The target is a glycosyltransferase from Escherichia coli.

Target sequence: MCKAKVLAIIVTYNPEIIRLTECINSLAPQVERIILVDNGSNNSDLIKNISINNLEIILLSENKGIAFAQNHGVKKGLEAKEFDYLFFSDQDTCFPSDVIEKLKSTFTKNNKKGKNVACASPFLKTIVQIICIRQSA

Starting minibinder: QSAGYGMQFVLNNLEDAEESPISKEQRAQLAKSMLAGMESLVEEVEDPKDRKELKRLLRKFKKGKYKYARKAVEVLEKNGLEKYYNISLKQ

In silico complex, binder last:
């Protein structure tokens, strides 16, 4: 658990590029990989030019809805590597440098209390969530 | 969006297993963890009618009727209890 790997999924639709890039930069150092799934944006040419070492960008030809885009990104990310957590973010939320560690800590604390936790997020301001997908034998 | 993106992913993948990129076992563990997480919030629901309704919905979810999870989330949101949880998949 101490080397838990996080896959982040971002779904975009007509994002403001500067803001999106800022938010990706705030998240990228904290996670192992980011899959950005663009849901048919008009500015996809600008989106595809975002260059960050652990970022993969998938451009859909049309908006296929949030459920399809999330599933598509997760499928793509899991094809390449094993991950312990999925982290879902929107296109315009930037994160403190310790948000992933704090969310993992919430998970660890609840495990020590014997609770089974489905997902975690701070519902207060942003709608982001981390979920654990790791299975044991 | 009233539910968070991670909660949307879980609910959608419990309801539509055919399109899910995660395994049946992963979905079952997420359902079990979601149920436990929501059960831990029951006593935090101050409205007695909503608390009783939440208990009813969670019993149906526990029996495998996964559409009741979305309804249970709606009750929690009505009561300001839309919390995120880390999922510990104890296997």
């Amino acid at each position: 658990m101490c080397k838990a790997k996080v896959l982040a999924i971002i779904v975009t639709y007509n994002p403001e590029i500067i803001r999106l890039t800022e938010c990706i930069n705030s998240l990228a150092p904290q996670v192992e990989r980011i899959i950005l799934v663009d849901n048919g944006s008009n500015n996809s040419d600008l989106i595809k030019n975002i260059s960050i070492n652990n970022l993969e960008i998938i451009l859909l030809s049309e908006n296929k809805g949030i459920a399809f885009a999330q599933n598509h990104g997760v499928k793509k990310g899991l094809e390449a590597k094993e991950f312990d957590y999925l982290f879902f973010s929107d296109q315009d939320t930037c994160f403190p440098s310790d948000v992933i560690e704090k969310l993992k800590s919430t998970f660890t604390k609840n495990n020590k209390k014997g609770k089974n936790v489905a997902c975690a997020s701070p519902f207060l301001k942003t709608i982001v969530q981390i979920i654990c997908i790791r299975q044991s034998a | 969006q009233s539910a968070g993106y991670g909660m949307q992913f879980v609910l959608n993948n419990l309801e539509d297993a055919e399109e899910s990129p995660i395994s049946k076992e992963q979905r079952a563990q997420l359902a079990k963890s979601m149920l436990a997480g929501m059960e831990s919030l029951v006593e935090e629901v101050e409205d007695p009618k909503d608390r009783k309704e939440l208990k009813r919905l969670l019993r149906k979810f526990k029996k495998g009727k996964y559409k009741y999870a979305r309804k249970a989330v709606e009750v929690l949101e009505k009561n300001g209890l839309e919390k995120y949880y880390n999922i510990s998949l104890k296997q």

Every structure and binding effect described here comes from prediction, not measurement.

## Variant 1

The starting design, our first template, receives glutamate in place of Gln26, phenylalanine in place of Tyr84 and leucine in place of Asn86. Gln26 hydrogen-bonds to the backbone of target Ile133, Tyr84 grazes target Cys119, and Asn86 has no regular partner.

This variant comes out behind in the prediction. Phe84 and Leu86 find hydrophobic contacts, but the binder shifts, and hydrogen bonds to target Ile133 and from binder Gly6 and Met7 to target Gln129 disappear. Those losses may outweigh the packing.

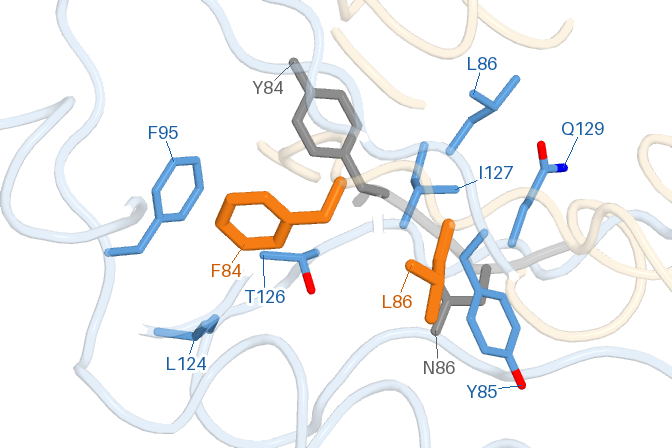
Leucine in place of Asn86 and phenylalanine in place of Tyr84, with old side chains gray, new ones orange, and target residues including Tyr85, Phe95 and Leu124 blue. Each close-up shows one of several predicted models, with close polar atoms joined by dashes; the discussion ignores those that don't recur across predictions.

## Variant 2

Next we try leucine in place of both Phe9 and Lys90. Phe9, in the binder's first helix, rests against target Gln70, Val74, Leu86, Phe88 and Ile131; Lys90 makes no lasting contact.

Computed binding drops sharply, and no reliable pose emerges. Leucine may be too small to replace the ring in this largely hydrophobic patch.

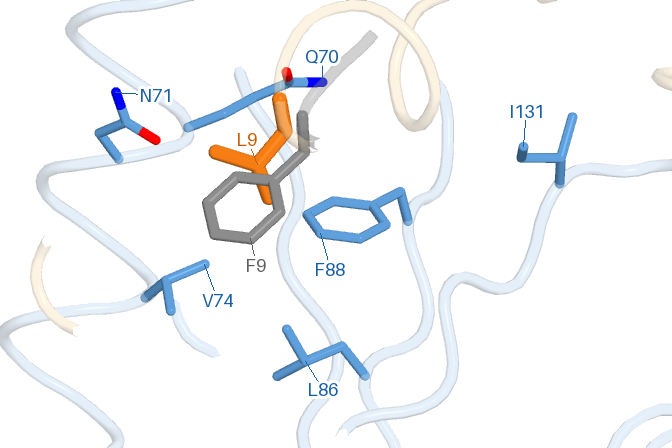
Leucine in place of Phe9, with target Val74, Leu86 and Phe88.

## Variant 3

Here we have tyrosine in place of Phe9, aspartate in place of Gln26 and tyrosine in place of Leu30. The first two positions hold the hydrophobic patch and the bond to target Ile133, while Leu30 brushes target Ile131 and Cys132.

The result is far inferior by the score, with its placement uncertain. A buried hydroxyl, a lost hydrogen-bond donor or a crowded ring could each be responsible.

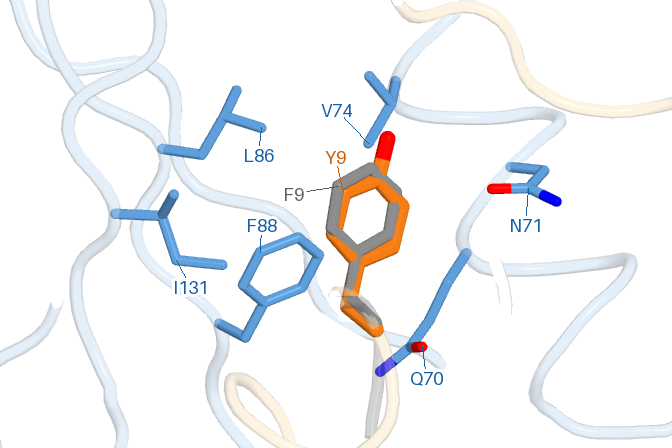
Tyrosine in place of Phe9, with target Gln70, Leu86 and Phe88.

## Variant 4

Leucine in place of Phe9, at the hydrophobic patch, now accompanies glutamate in place of Gln91, which has no regular partner.

We expect a much weaker binder, again lacking a dependable pose. Both Leu9 variants otherwise change only a residue without steady contacts, so losing the ring is the likeliest cause.

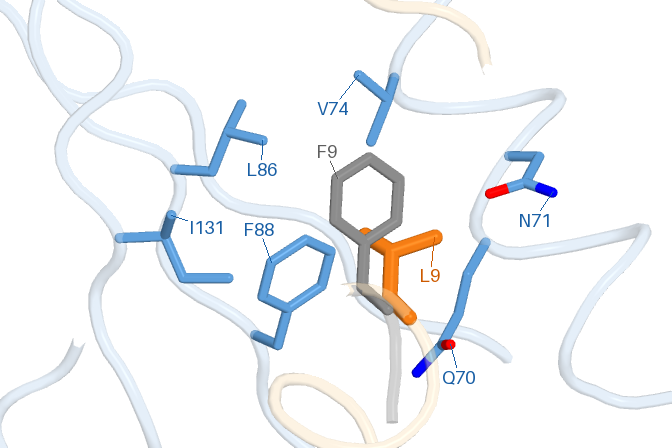
Leucine in place of Phe9, with target Val74, Phe88 and Ile131.

## Variant 5

The second helix takes arginine in place of Ser33 and glutamate in place of Ser40. Ser33 skims target residues 116 to 118, and Ser40 has no consistent contact.

Computed binding goes up, and this becomes the template. Arg33 hydrogen-bonds to the backbone of target Cys132, while Glu40 only grazes target Asn116. The binder also shifts, letting its Asn86 and Ile87 bond to target Ser121 and Cys119, respectively. Arginine's reach plausibly helps, though neither edit is tested alone.

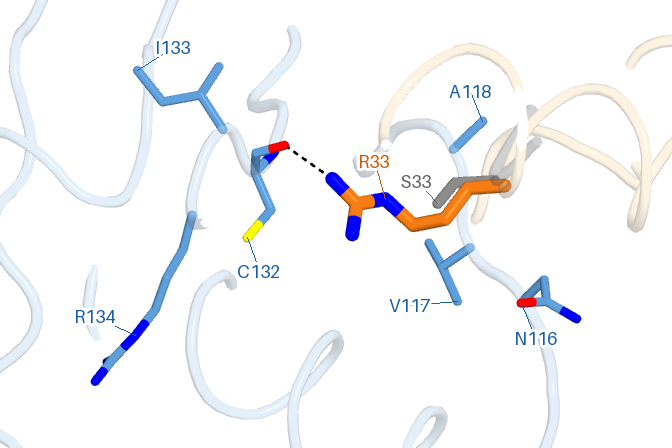
Arginine in place of Ser33, with target Asn116, Val117 and Cys132.

## Variant 6

Now consider asparagine in place of Gln29, phenylalanine in place of Tyr84 and proline in place of Asn86. Gln29 brushes target Ser136 and Tyr84 is unengaged, while Asn86 contacts target Cys119 and hydrogen-bonds to Ser121 and Gln129.

By the score, this is inferior. None of the new residues engages the target firmly, and the first helix loses contacts. Proline cannot reproduce asparagine's hydrogen bonds, which may contribute.

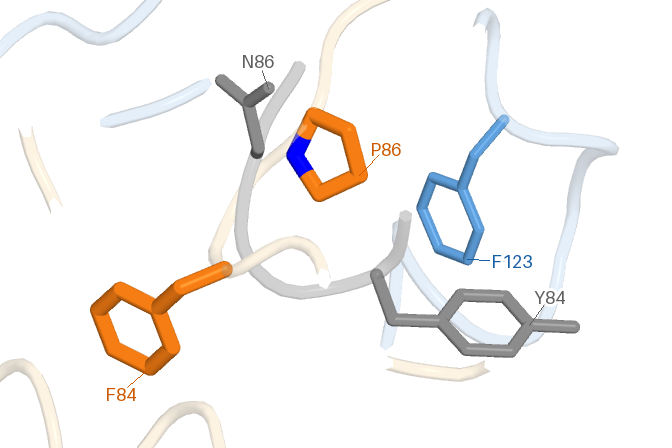
Proline in place of Asn86 and phenylalanine in place of Tyr84, with target Phe123.

## Variant 7

This variant has leucine in place of Asn12, which lightly touches target Ala67, and valine in place of Arg33, which bonds to target Cys132.

It falls far behind in the prediction and has no trustworthy pose. Valine's short side chain cannot make arginine's hydrogen bond, but Leu12 may share the blame.

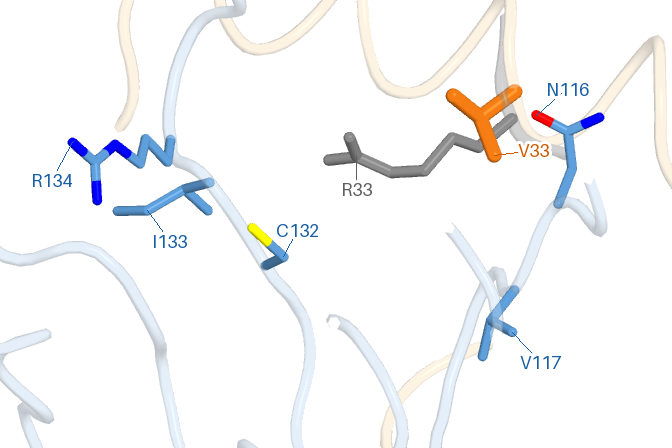
Valine in place of Arg33, overlaid on the earlier pose, with target Cys132 and Ile133.

## Variant 8

Leucine in place of Asn12 returns, with tryptophan in place of Gln26 and alanine in place of Gly37. Asn12 and Gly37 skim target Ala67 and Asn116, respectively; Gln26 both touches and hydrogen-bonds to target Ile133.

Computed binding goes down steeply, leaving the pose unresolved. Tryptophan may be too bulky here, although Leu12, shared with the previous variant, is also suspect.

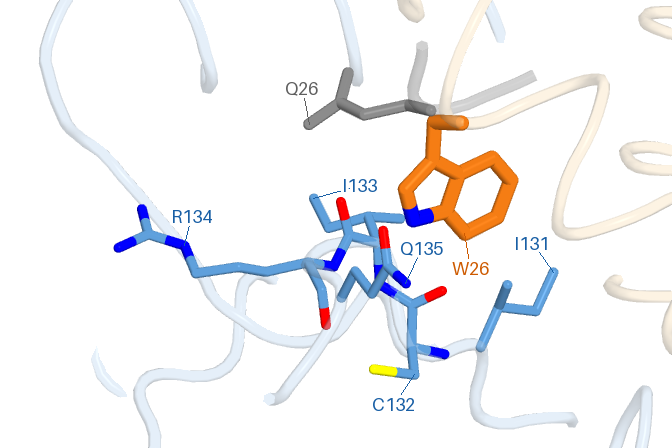
Tryptophan in place of Gln26, with target Cys132, Ile133 and Arg134.

## Variant 9

We turn to serine in place of Gly4 and proline in place of Tyr5. Gly4 grazes target Ile127 and Gln129. Tyr5 lies against target Ile66, Phe88, Ser89, Asp90 and Ile127, with backbone hydrogen bonds to Gln70 and Ile127.

The prediction puts this behind the template. Ser4 bonds to the backbone of target Val128, and Pro5 retains target Gln70, Phe88 and Asp90. However, the binder shifts, and its Gly6 and Met7 release target Gln129, perhaps without enough compensation.

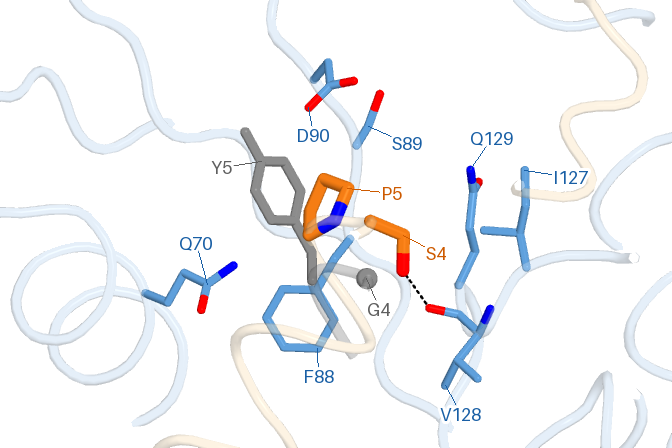
Serine in place of Gly4 and proline in place of Tyr5, with target Gln70, Phe88 and Val128.

## Variant 10

The edits are glutamate in place of Met7, alanine in place of Leu30 and valine in place of Gly37. Met7 contacts target Cys119 and bonds through its backbone to Gln129. Leu30 skims target Cys132 and Ile133, and Gly37 skims target Asn116.

A weaker binder is expected. In a shifted pose, Glu7 makes a backbone bond with target Val128 and Val37 meets target Ile127, but Ala30 hardly reaches the target. Reduced hydrophobic bulk at positions 7 and 30 may be the cost.

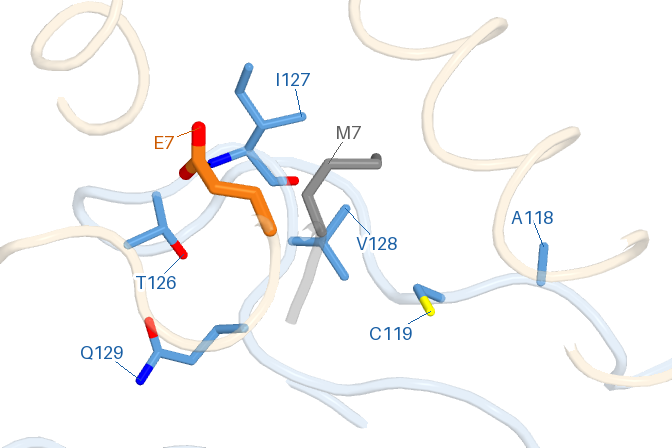
Glutamate in place of Met7, with target Cys119, Val128 and Gln129.

## Variant 11

Proline in place of Tyr5 now comes with isoleucine in place of Leu30 and serine in place of Ile87. Tyr5 covers the surface around target Phe88, and Leu30 is barely engaged. Ile87 touches target Thr106 and Val117 and forms backbone bonds with Cys119 and Ser121.

This combination comes out ahead in the prediction and becomes the template. The binder repositions: Pro5 keeps target Gln70 and Phe88, Ile30 meets target Ile131, Ser87 hydrogen-bonds to target Gln129, and Arg33 gains target Phe107. Since Pro5 also appears in variant 9, its effect seems to depend on the accompanying edits.

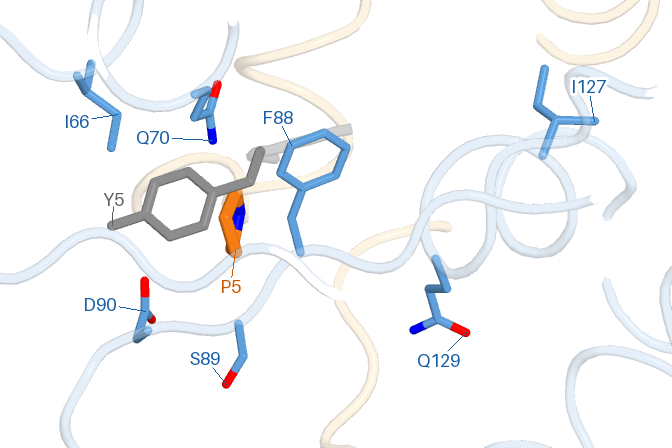
Proline in place of Tyr5, with target Gln70, Phe88, Ser89 and Asp90.

## Variant 12

Take isoleucine in place of Gly6 and tyrosine in place of Phe9. Gly6 lies lightly beside target Phe88, Val128 and Ile131; Phe9 occupies its hydrophobic patch.

The variant is far inferior by the score. Yet Ile6 packs extensively and Tyr9 keeps the ring's contacts, so the local contacts do not explain it. Added bulk may displace the binder, whose Met7, Arg33 and Met38 all lose packing.

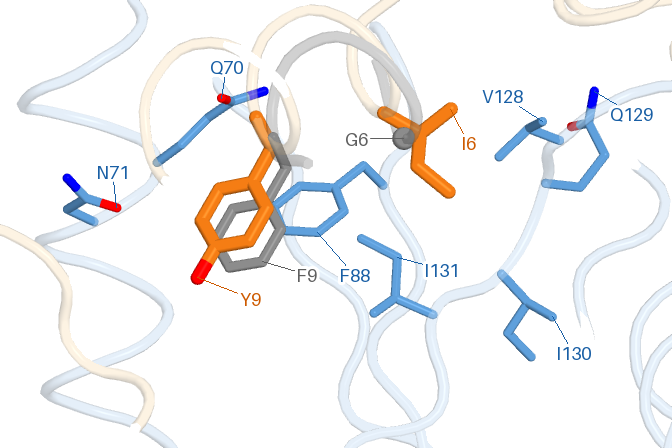
Isoleucine in place of Gly6 and tyrosine in place of Phe9, with target Phe88, Val128 and Ile131.

## Variant 13

Next come glutamate in place of Pro5, which sits against target Phe88, Ser89 and Asp90, and valine in place of Ala36, which touches target Phe123.

Computed binding is essentially unchanged, and the template stays. Glu5 preserves the backbone bond to target Gln70, and Val36 still meets target Phe123. Both positions appear to allow some variety.

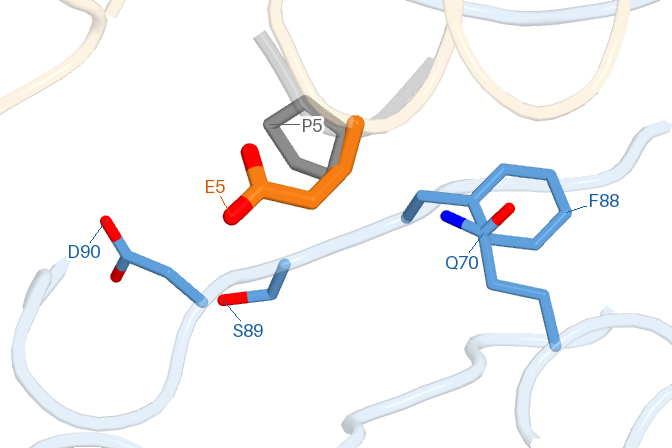
Glutamate in place of Pro5, with target Gln70, Phe88 and Asp90.

## Variant 14

We now use isoleucine in place of Val10, which contacts target Ile131, and serine in place of Glu19, a loop residue grazing target Asn71.

This is expected to be a stronger binder, and it becomes the template. Ile10 reaches target Val128 as well as Ile131, while the backbone of Ser19 hydrogen-bonds to target Asn71. Fuller hydrophobic packing, a better-seated loop or both could explain the gain.

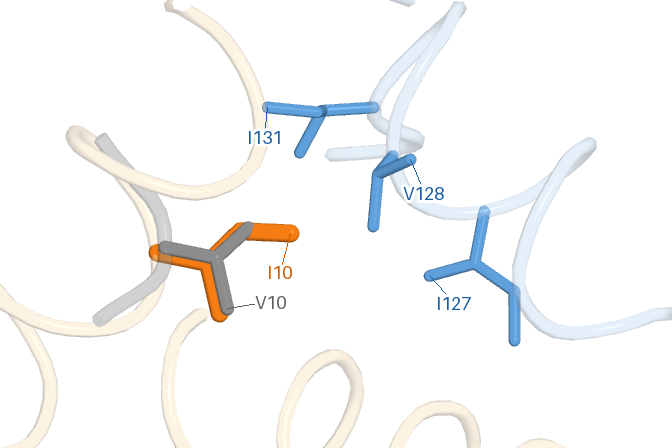
Isoleucine in place of Val10, with target Ile127, Val128 and Ile131.

## Variant 15

This variant carries lysine in place of Asn12, glutamine in place of Met38 and serine in place of Tyr85. Asn12 touches target Ala67; Met38 and Tyr85 both cover target Leu124, with Tyr85 also reaching Lys125.

It comes out far behind in the prediction. Lys12 keeps its contact, but Gln38 and Ser85 disengage and the binder shifts. Removing the hydrophobic cover from target Leu124 is a plausible cause.

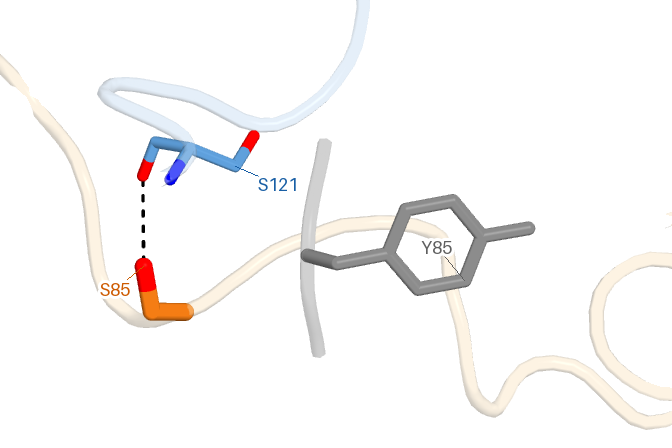
Serine in place of Tyr85, with the old binder overlaid on the new pose and target Ser121 drawn.

## Variant 16

Here the edits are lysine in place of Arg33, glutamine in place of Glu40 and alanine in place of Leu89. Arg33 lies against target Phe107, Phe123, Ile127 and Cys132. Glu40 forms a salt bridge with target Lys115, and Leu89 nestles among target Phe87, Phe95, Val99 and Leu103.

The prediction is about level, so the template stands. Lys33 keeps target Phe107 and Ile127, but the salt bridge and Leu89's packing vanish. A new backbone bond from binder Tyr84 to target Lys125 may compensate, though the contacts do not fully explain the tie.

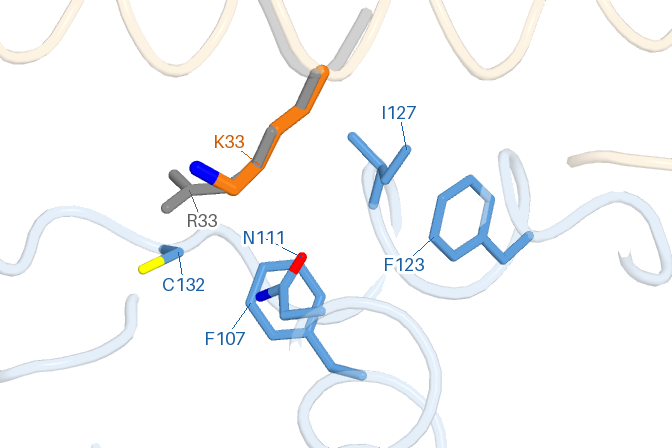
Lysine in place of Arg33, with target Phe107, Phe123 and Ile127.

## The design and its target

Variant 14, which carries forward the edits of variants 5 and 11, is the best overall. It is far ahead of the start in the prediction, with a confidently modelled interface.

Final sequence: QSAGPGMQFILNNLEDAESSPISKEQRAQIAKRMLAGMEELVEEVEDPKDRKELKRLLRKFKKGKYKYARKAVEVLEKNGLEKYYNSSLKQ

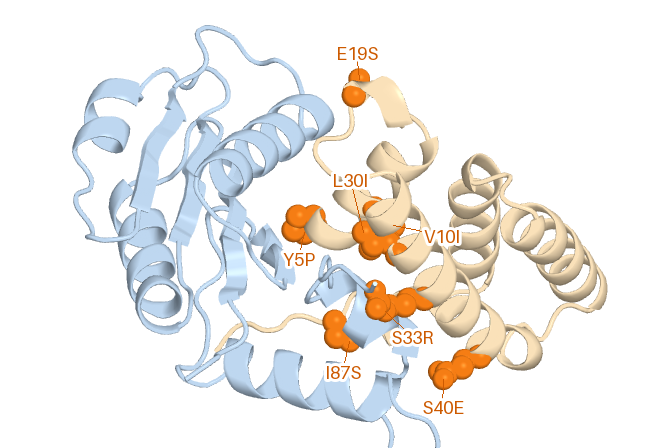
The final complex, with the target pale blue, the binder pale orange and side chains that differ from the start as orange spheres.

The predictions favor phenylalanine at binder position 9, against target Val74, Leu86 and Phe88. They also favor isoleucines at 10 and 30 beside target Ile131, and hydrophobic Met38 and Tyr85 over target Leu124. Position 33 appears to want a long side chain, arginine or lysine, lying along target Phe107 and Ile127.

Around this packing, the favored design places hydrogen bonds from binder Gln26 to target Ile133, Asn13 and Ser19 to target Asn71, and Ser87 to target Gln129. Positions 5, 36, 40 and 89 seem more forgiving.

The predictions discourage leucine or tyrosine at 9, bulk at 6, valine at 33, smaller polar residues at 38 and 85, and replacing Asn12 or Gln26. Because every edit is tested in combination, these preferences remain inferences, with the strongest case for keeping Phe9.